# Swapping side chains on a minibinder for an Aspergillus RNase III domain-containing protein

Target, an RNase III domain-containing protein from Aspergillus: MAMSHMSLDERAESVEDIIYYDFTNRAILYEALGSAGALAMPGLAYRSDGNKDLAQIGDAVLRLILVMDGYEAKAGRGYINQVVSSVGSNPHLAQTGSKAGLENLILINPSQASVSPGVMAQTVEAILGAVYLDSGMDVQAVRAVMAILNLGWPV

Starting minibinder, 77 residues: RRYREARRALEAEALRAFREAYREYKEERAGVSGPEERRRLRRQLRAALLRAFRRYYRVRIDILREARAEDRREARR

Modelled complex:
């Protein structure tokens, strides 16, 4: 039995307030908050890999947005690649999620004492993937969430 | 020059507009009980965020272009 002081709905509400995005289908946000090994809860089906599929989508959209903005700014391919690598790195994504206050909102494997940097980074990406899908594949919605999280080009 | 500071101020204003639109949505949502009205408000929120984001996007691209120009000047020494 999951022992949590916060329900999935309370966790989702908190994430929505952090990213200023209100989900049409909250079930996809519940999926984004369930890391690998997290126990099933009402509203969250068990996934052995947790949110990894959403994270893969979020990673792709994040990279697309960084490349598109660099293209618009005429930043040069080499520099764009450097920015994509650094902004999309696990350490940077984990820092972003921690600064945003996500650590108490993520469902983790009961055998773990806390949210690891890897889990945090993956969850940030999964949230971006969830926004992308819930918005109807709206790149501008994801770009807005990135701006709120101060996640993006370093300037 | 001082264009970087002015652009940062515009960026901050655009982000404040994001936050204000969301806050207004939350207040209006609190009085709504039906799913149809909730969807209508959500569409309004997304339109407002897209409007604010267009302004923010322009500002951020300008800042990025300026930062890149500074990096090129530095590299030339």
């Amino acid at each position: 039995m999951a022992m949590s002081h916060m329900s999935l709905d309370e966790r989702a509400e908190s994430v929505e307030d952090i990213i200023y995005y209100d989900f049409t289908n909250r079930a996809i946000l519940y999926e984004a908050l369930g890391s690998a090994g997290a126990l099933a809860m009402p509203g969250l089906a068990y996934r052995s890999d947790g949110n990894k599929d959403l994270a893969q989508i979020g990673d792709a959209v994040l990279r697309l947005i960084l490349v598109m903005d660099g293209y618009e700014a005429k930043a040069g391919r080499g520099y764009i690649n450097q920015v994509v690598s650094s902004v999309g790195s696990n350490p940077h994504l984990a820092q972003t999620g921690s600064k945003a206050g996500l650590e108490n909102l993520i469902l983790i494997n009961p055998s773990q004492a806390s949210v690891s940097p890897g889990v945090m980074a993956q969850t940030v990406e999964a949230i971006l993937g969830a926004v992308y899908l819930d918005s109807g594949m709206d790149v501008q919605a994801v770009r807005a969430v990135m701006a709120i999280l101060n996640l993006g080009w370093p300037v | 020059r001082r264009y970087r500071e002015a652009r940062r101020a515009l960026e901050a204003e655009a982000l404040r507009a994001f936050r204000e639109a969301y806050r207004e949505y939350k207040e209006e949502r609190a009085g709504v009980s039906g799913p149809e009205e909730r969807r209508r408000l959500r569409r309004q929120l997304r339109a407002a965020l897209l409007r604010a984001f267009r302004r923010y996007y322009r500002v951020r691209i300008d800042i990025l272009r300026e930062a890149r120009a500074e990096d090129r000047r530095e590299a030339r020494r």

The binder meets the site with two helices. Helix 1 lies against target Y20, A147 and I148 and faces an acidic patch of E13, D17 and D22. Helix 2 runs from target D22, past Q140, R143 and A144, to E72, A73, W153 and V155.

Every structure here, like every gain, loss or tie, is estimated by computer rather than measured. Each step modifies the working design, meaning the best one so far, and is compared with it.

## Step 1: K26W + R42F

What happens when aromatic rings replace two positive charges?

Result: K26W + R42F is predicted to be very harmful and is dropped. Binder K26 forms salt bridges with target E13 and D17, and binder R42 with target D22. The variant has no reliable placement, plausibly because rings cannot pair with these acids.

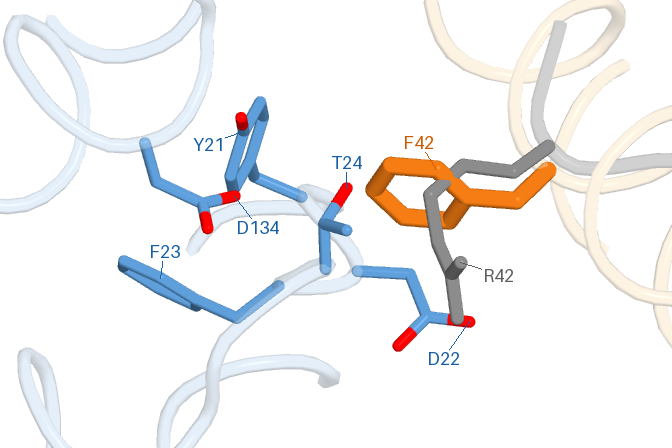
R42F overlaid on the earlier pose near target D22 and T24, with the old side chain gray, the new orange and target residues blue. These views use one predicted model apiece and draw its polar contacts as dashes; the text counts only contacts that most of the models share.

## Step 2: F18Y + K26A

How do an added hydroxyl and a trimmed lysine fare?

Result: F18Y + K26A underperforms badly in silico and is discarded. Binder F18 rests on target I148, where a hydroxyl may be costly to bury, and alanine cannot make the lysine's salt bridges. No convincing complex emerges, and either swap could be responsible.

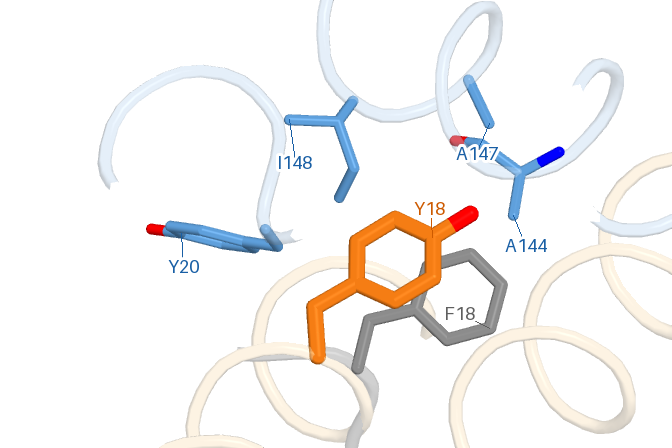
F18Y overlaid on the earlier pose near target Y20, A147 and I148.

## Step 3: R29N

What does a short, neutral side chain do beside the acidic patch?

Result: Predicted affinity decreases with R29N, so arginine stays. Binder R29 pairs with target E13 and D22, whereas asparagine only grazes D22. Binder R46 also loses its bridge to target D134. The arginine's attractions apparently outweigh repulsion from nearby target R26.

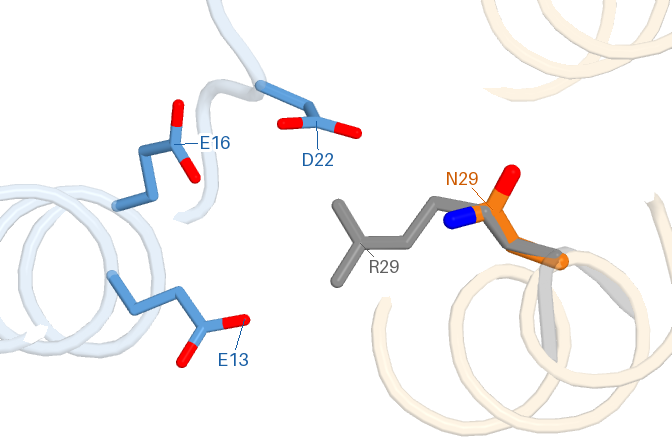
R29N beside target E13, E16 and D22.

## Step 4: K26L + R42K

What if position 26 turns nonpolar while 42 stays positive?

Result: The K26L + R42K variant is predicted to bind far more weakly and is set aside. Its position on the target is uncertain. Leucine cannot form salt bridges, and lysine may not reproduce arginine's hold on both the side chain and backbone of target D22.

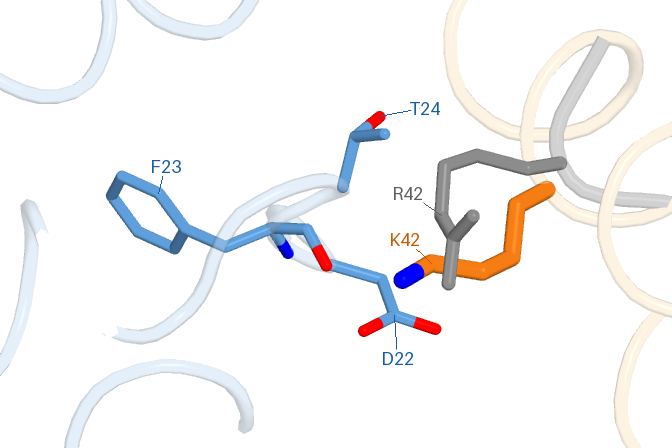
R42K overlaid on the earlier pose near target D22, F23 and T24.

## Step 5: R46N + F53I + R65K + R72E

How does helix 2 respond to swaps along its length?

Result: R46N + F53I + R65K + R72E is predicted to be harmful and is not kept. Position 46 trades polar bonds with target Y21, T24 and D134 for contact with A141. Position 53 moves from target Q140, R143 and A144 to A147, while binder K65 and E72 find no lasting partner. The binder shifts, costing helix 1 some bonds to the acidic patch.

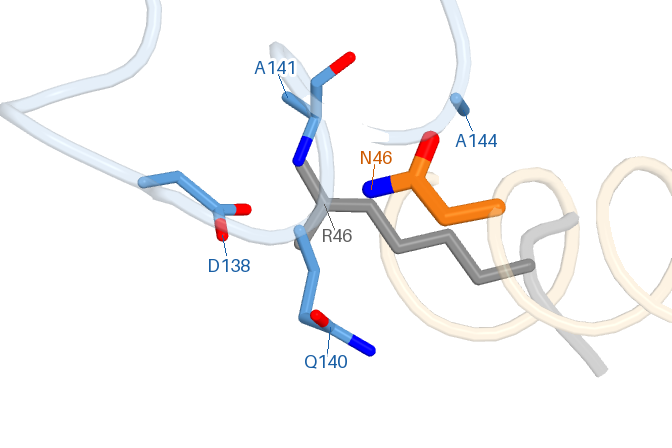
R46N near target Q140 and A141, with the old binder overlaid on the new pose.

## Step 6: R42L + Y56F

What comes of making helix 2 less polar?

Result: Predicted affinity decreases sharply with R42L + Y56F, which is rejected. Leucine cannot bond to target D22 as arginine does, and position 56, previously against target A147, loses its hydroxyl. The missing charge is a plausible cause, but the modelled complex is too uncertain to tell.

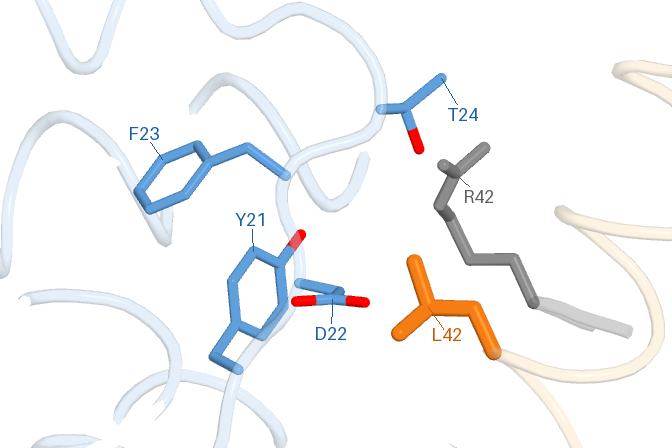
R42L near target Y21, D22 and T24.

## Step 7: L49M

What does a longer, unbranched side chain do at position 49?

Result: L49M is predicted to be helpful and enters the working design. Leucine only skims target Y20, while methionine nestles against target Q140, A141 and A144. Its reach and flexibility probably suit the space over these small alanines. Binder R46 also rearranges, leaving target Y21 and T24 for a salt bridge with D138.

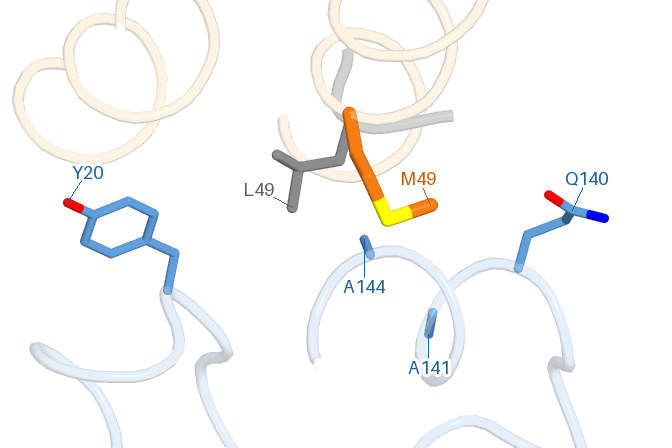
L49M among target Y20, Q140, A141 and A144.

## Step 8: R7P + L15M + R19M + Y22F

How does helix 1 take a proline and fewer polar groups?

Result: R7P + L15M + R19M + Y22F greatly underperforms in silico and is dropped. Y22F removes the hydroxyl that bonds to target D17 and the E16 backbone, and R19M removes a hydrogen-bond partner of target Y20. Proline may distort the helix, and L15M alters a residue touching target I148. With no dependable structure, these explanations remain guesses.

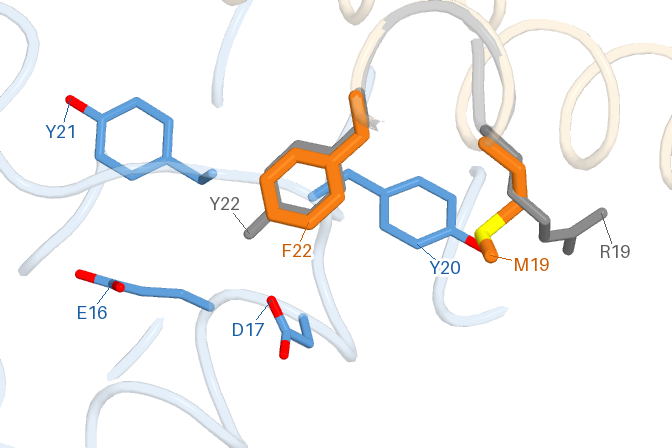
Y22F and R19M overlaid on the earlier pose near target E16, D17 and Y20.

## Step 9: E11Y

What does a ring do at the edge of the interface?

Result: E11Y is predicted to be strongly harmful, so glutamate stays. Glutamate brushes target A147 and N150, whereas tyrosine leans on target V155. The binder shifts, and its R19 loses a hydrogen bond to target Y20. Accommodating the ring may cost more than it returns.

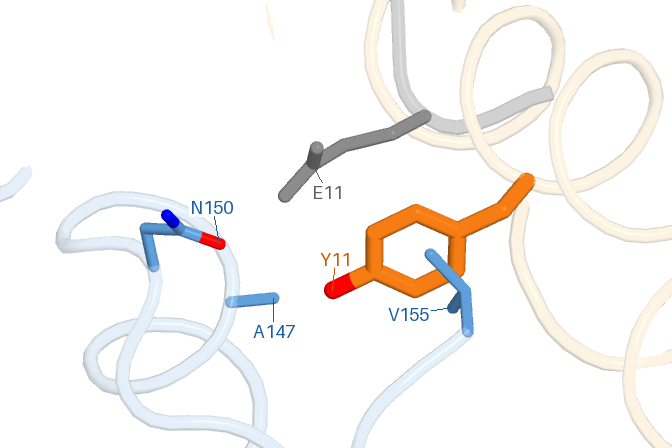
E11Y near target A147, N150 and V155.

## Step 10: L45F + F53T + Y57H + I61M

What follows from reshaping the middle of helix 2?

Result: With L45F + F53T + Y57H + I61M the binder is predicted to bind more tightly, and all four swaps are kept. Binder H57 gives up tyrosine's bonds to the backbone of target R143 and A144 but hydrogen-bonds to target E72, a natural partner for histidine. Binder T53 stays on target A144, binder M61 stays on target D69 and E72, and binder F45 makes only glancing contact. Binder F18 now reaches target A144 and A147, perhaps using room vacated at position 53. No single swap can take the credit.

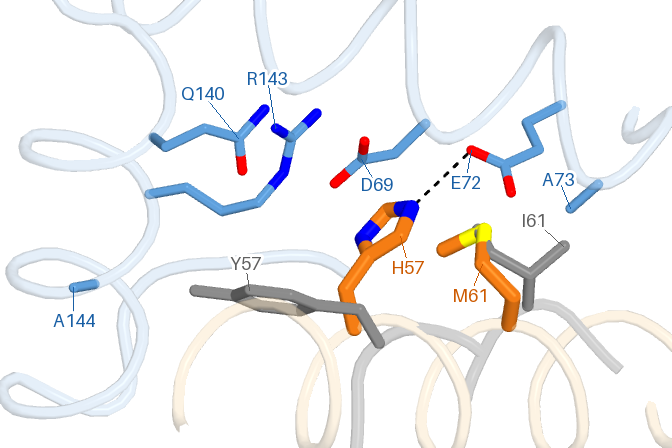
Y57H and I61M near target D69, E72 and R143.

## Step 11: H57R + R65K

How do different basic residues fare around target E72?

Result: H57R + R65K brings a large decrease in predicted affinity and is discarded. Binder R57 bridges to target D69 and E72 but sits close to the positive target R143. Binder K65 loses arginine's bridge to target E72 and its contact with A73. Repulsion, shorter reach or both may outweigh the new bridges.

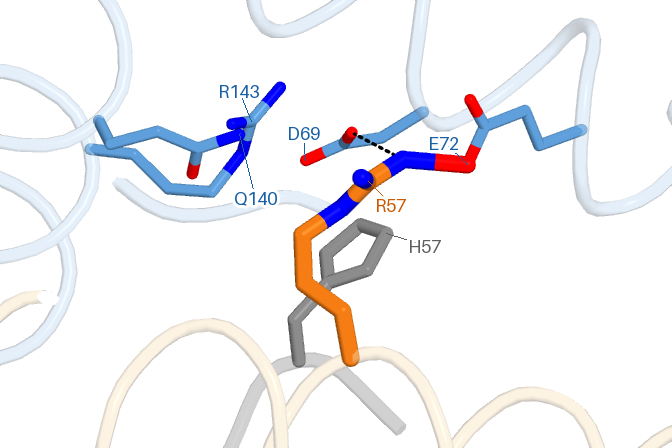
H57R among target D69, E72 and R143.

## Step 12: I63V

Does one carbon matter at position 63?

Result: I63V is predicted to be harmless, but offers no clear gain and is not adopted. Both side chains touch target V155, so the extra carbon seems dispensable.

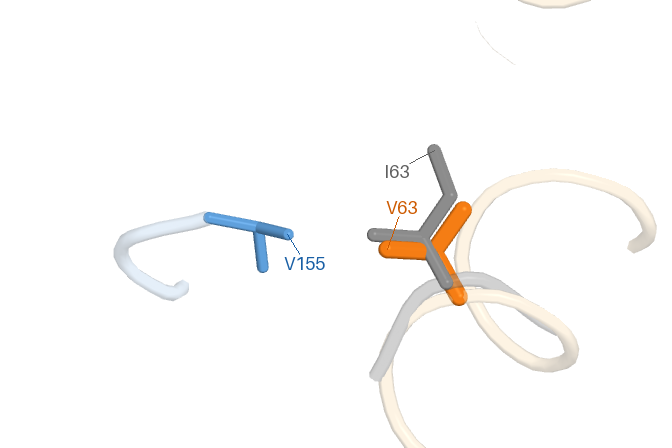
I63V beside target V155.

## Step 13: Y3F + R68I

What do nonpolar swaps near the binder's ends do?

Result: Y3F + R68I outperforms the working design in silico and is carried forward. Position 68 moves from target A75 and Y79 to A73 and A75, whose methyl groups plausibly suit isoleucine. Binder R60 gains a hydrogen bond to the backbone of target V155. Position 3 stays off the target, though neither swap is tested alone.

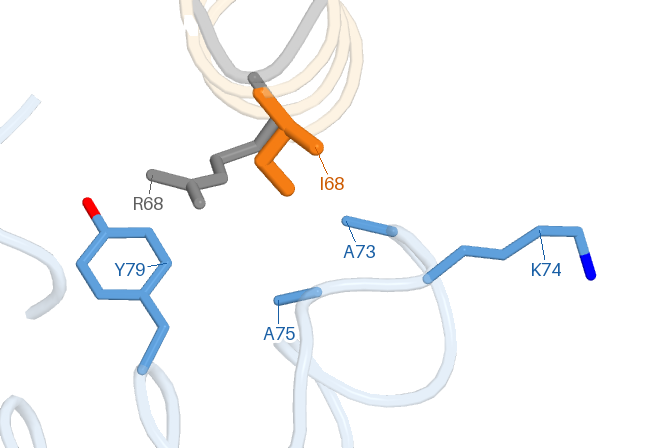
R68I near target A73, A75 and Y79.

## Step 14: E11Y + R19D

How does tyrosine at 11 behave alongside an acid at 19?

Result: Predicted affinity decreases with E11Y + R19D, and neither is kept. Binder Y11 gains bonds to the backbone of target A147 and I148, and binder D19 bonds to target Y20. However, binder K26 loses its bridge to target E13, and packing on target Q140 and A144 thins. The losses appear to dominate.

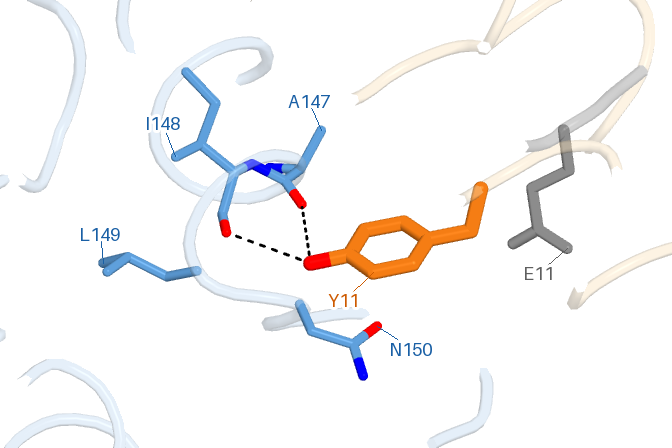
E11Y near target A147, I148 and N150.

## Step 15: R39D

What does reversing the charge at position 39 do?

Result: R39D leaves predicted affinity about level and is not retained. Neither residue steadily touches the target, which probably explains the tie.

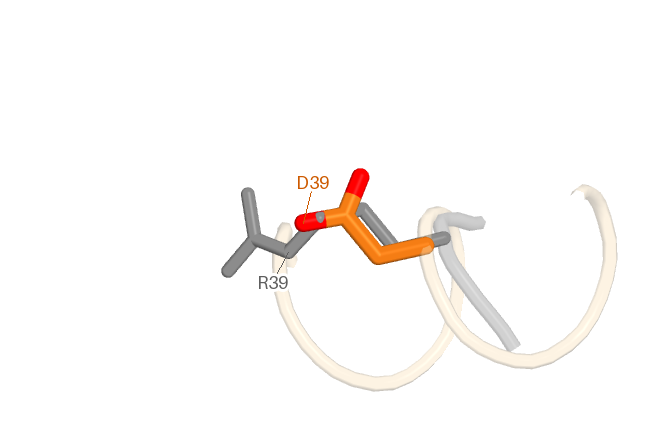
R39D, with no target residue close enough to draw.

## Step 16: Y56R + I68R

What if helix 2 gains two arginines?

Result: Y56R + I68R underperforms in silico and is dropped. Position 56 still touches target A147, but position 68 loses target A73, and binder R60 loses its bond to target V155. Neither arginine finds an acid, so charge may be poorly suited to these alanine surfaces.

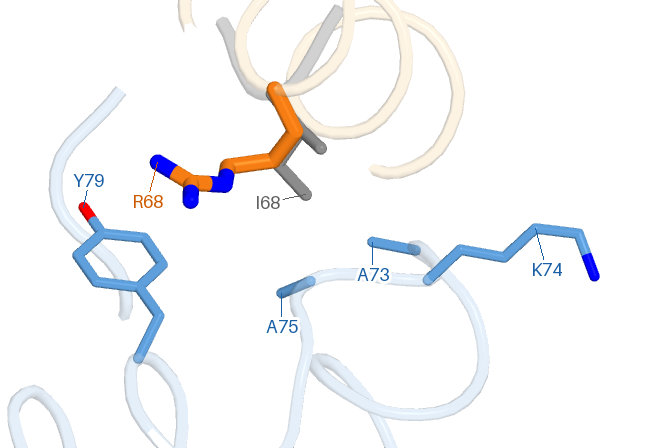
I68R near target A73, A75 and Y79.

## Step 17: R8I

How does isoleucine fare early in helix 1?

Result: R8I is predicted to be harmless but no better, so arginine remains. The hydrogen bond from binder R8 to the backbone of target V155 disappears without replacement, suggesting that it contributes little.

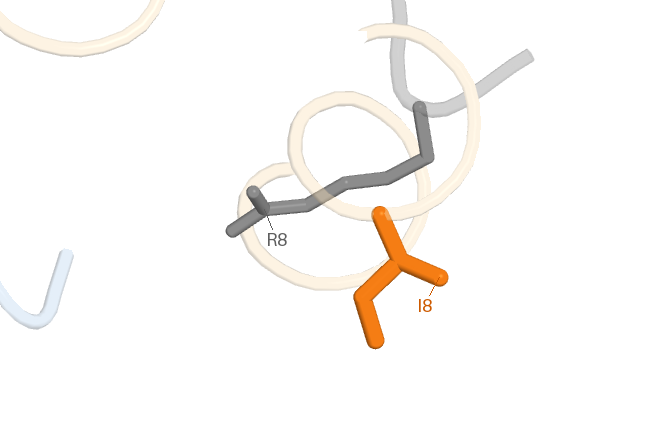
R8I with the old binder overlaid on the new pose and no target residue close enough to draw.

## The final design

The overall best comes from step 13 and carries Y3F + L45F + L49M + F53T + Y57H + I61M + R68I. It is predicted to bind far more tightly than the start, and its interface is modelled with confidence.

Final sequence: RRFREARRALEAEALRAFREAYREYKEERAGVSGPEERRRLRRQFRAAMLRATRRYHRVRMDILREAIAEDRREARR

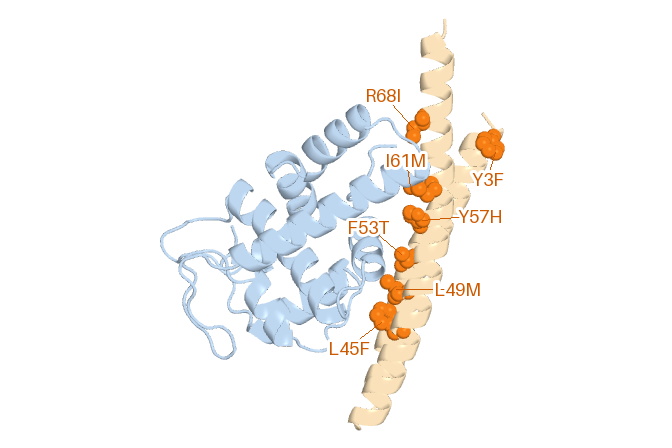
The final complex, with the target pale blue, the binder pale orange and side chains that differ from the start as orange spheres.

## What this target wants

The predictions favor positive side chains at binder positions 26, 29, 42 and 46, facing target E13, D17, D22 and D134, with hydrogen-bonding tyrosines at binder 22 and 25. Every variant that changes binder K26 or R42 fares much worse, though each carries a second swap.

Over the target's alanine-rich surfaces, they favor uncharged packing from binder F18, T53, Y56, L64 and I68. Methionine at 49 is the only gain shown in isolation, although its contacts do not persist in the final model. Near target E72, the preferred combination is binder H57, M61 and R65, while binder R60 bonds to the target's C-terminal backbone.

Binder positions 8, 39 and 63 tolerate the swaps tried. The predictions argue against stripping charge opposite the acidic patch, placing tyrosine at 11, or combining arginine at 57 with lysine at 65. Weigh each new contact against those it displaces.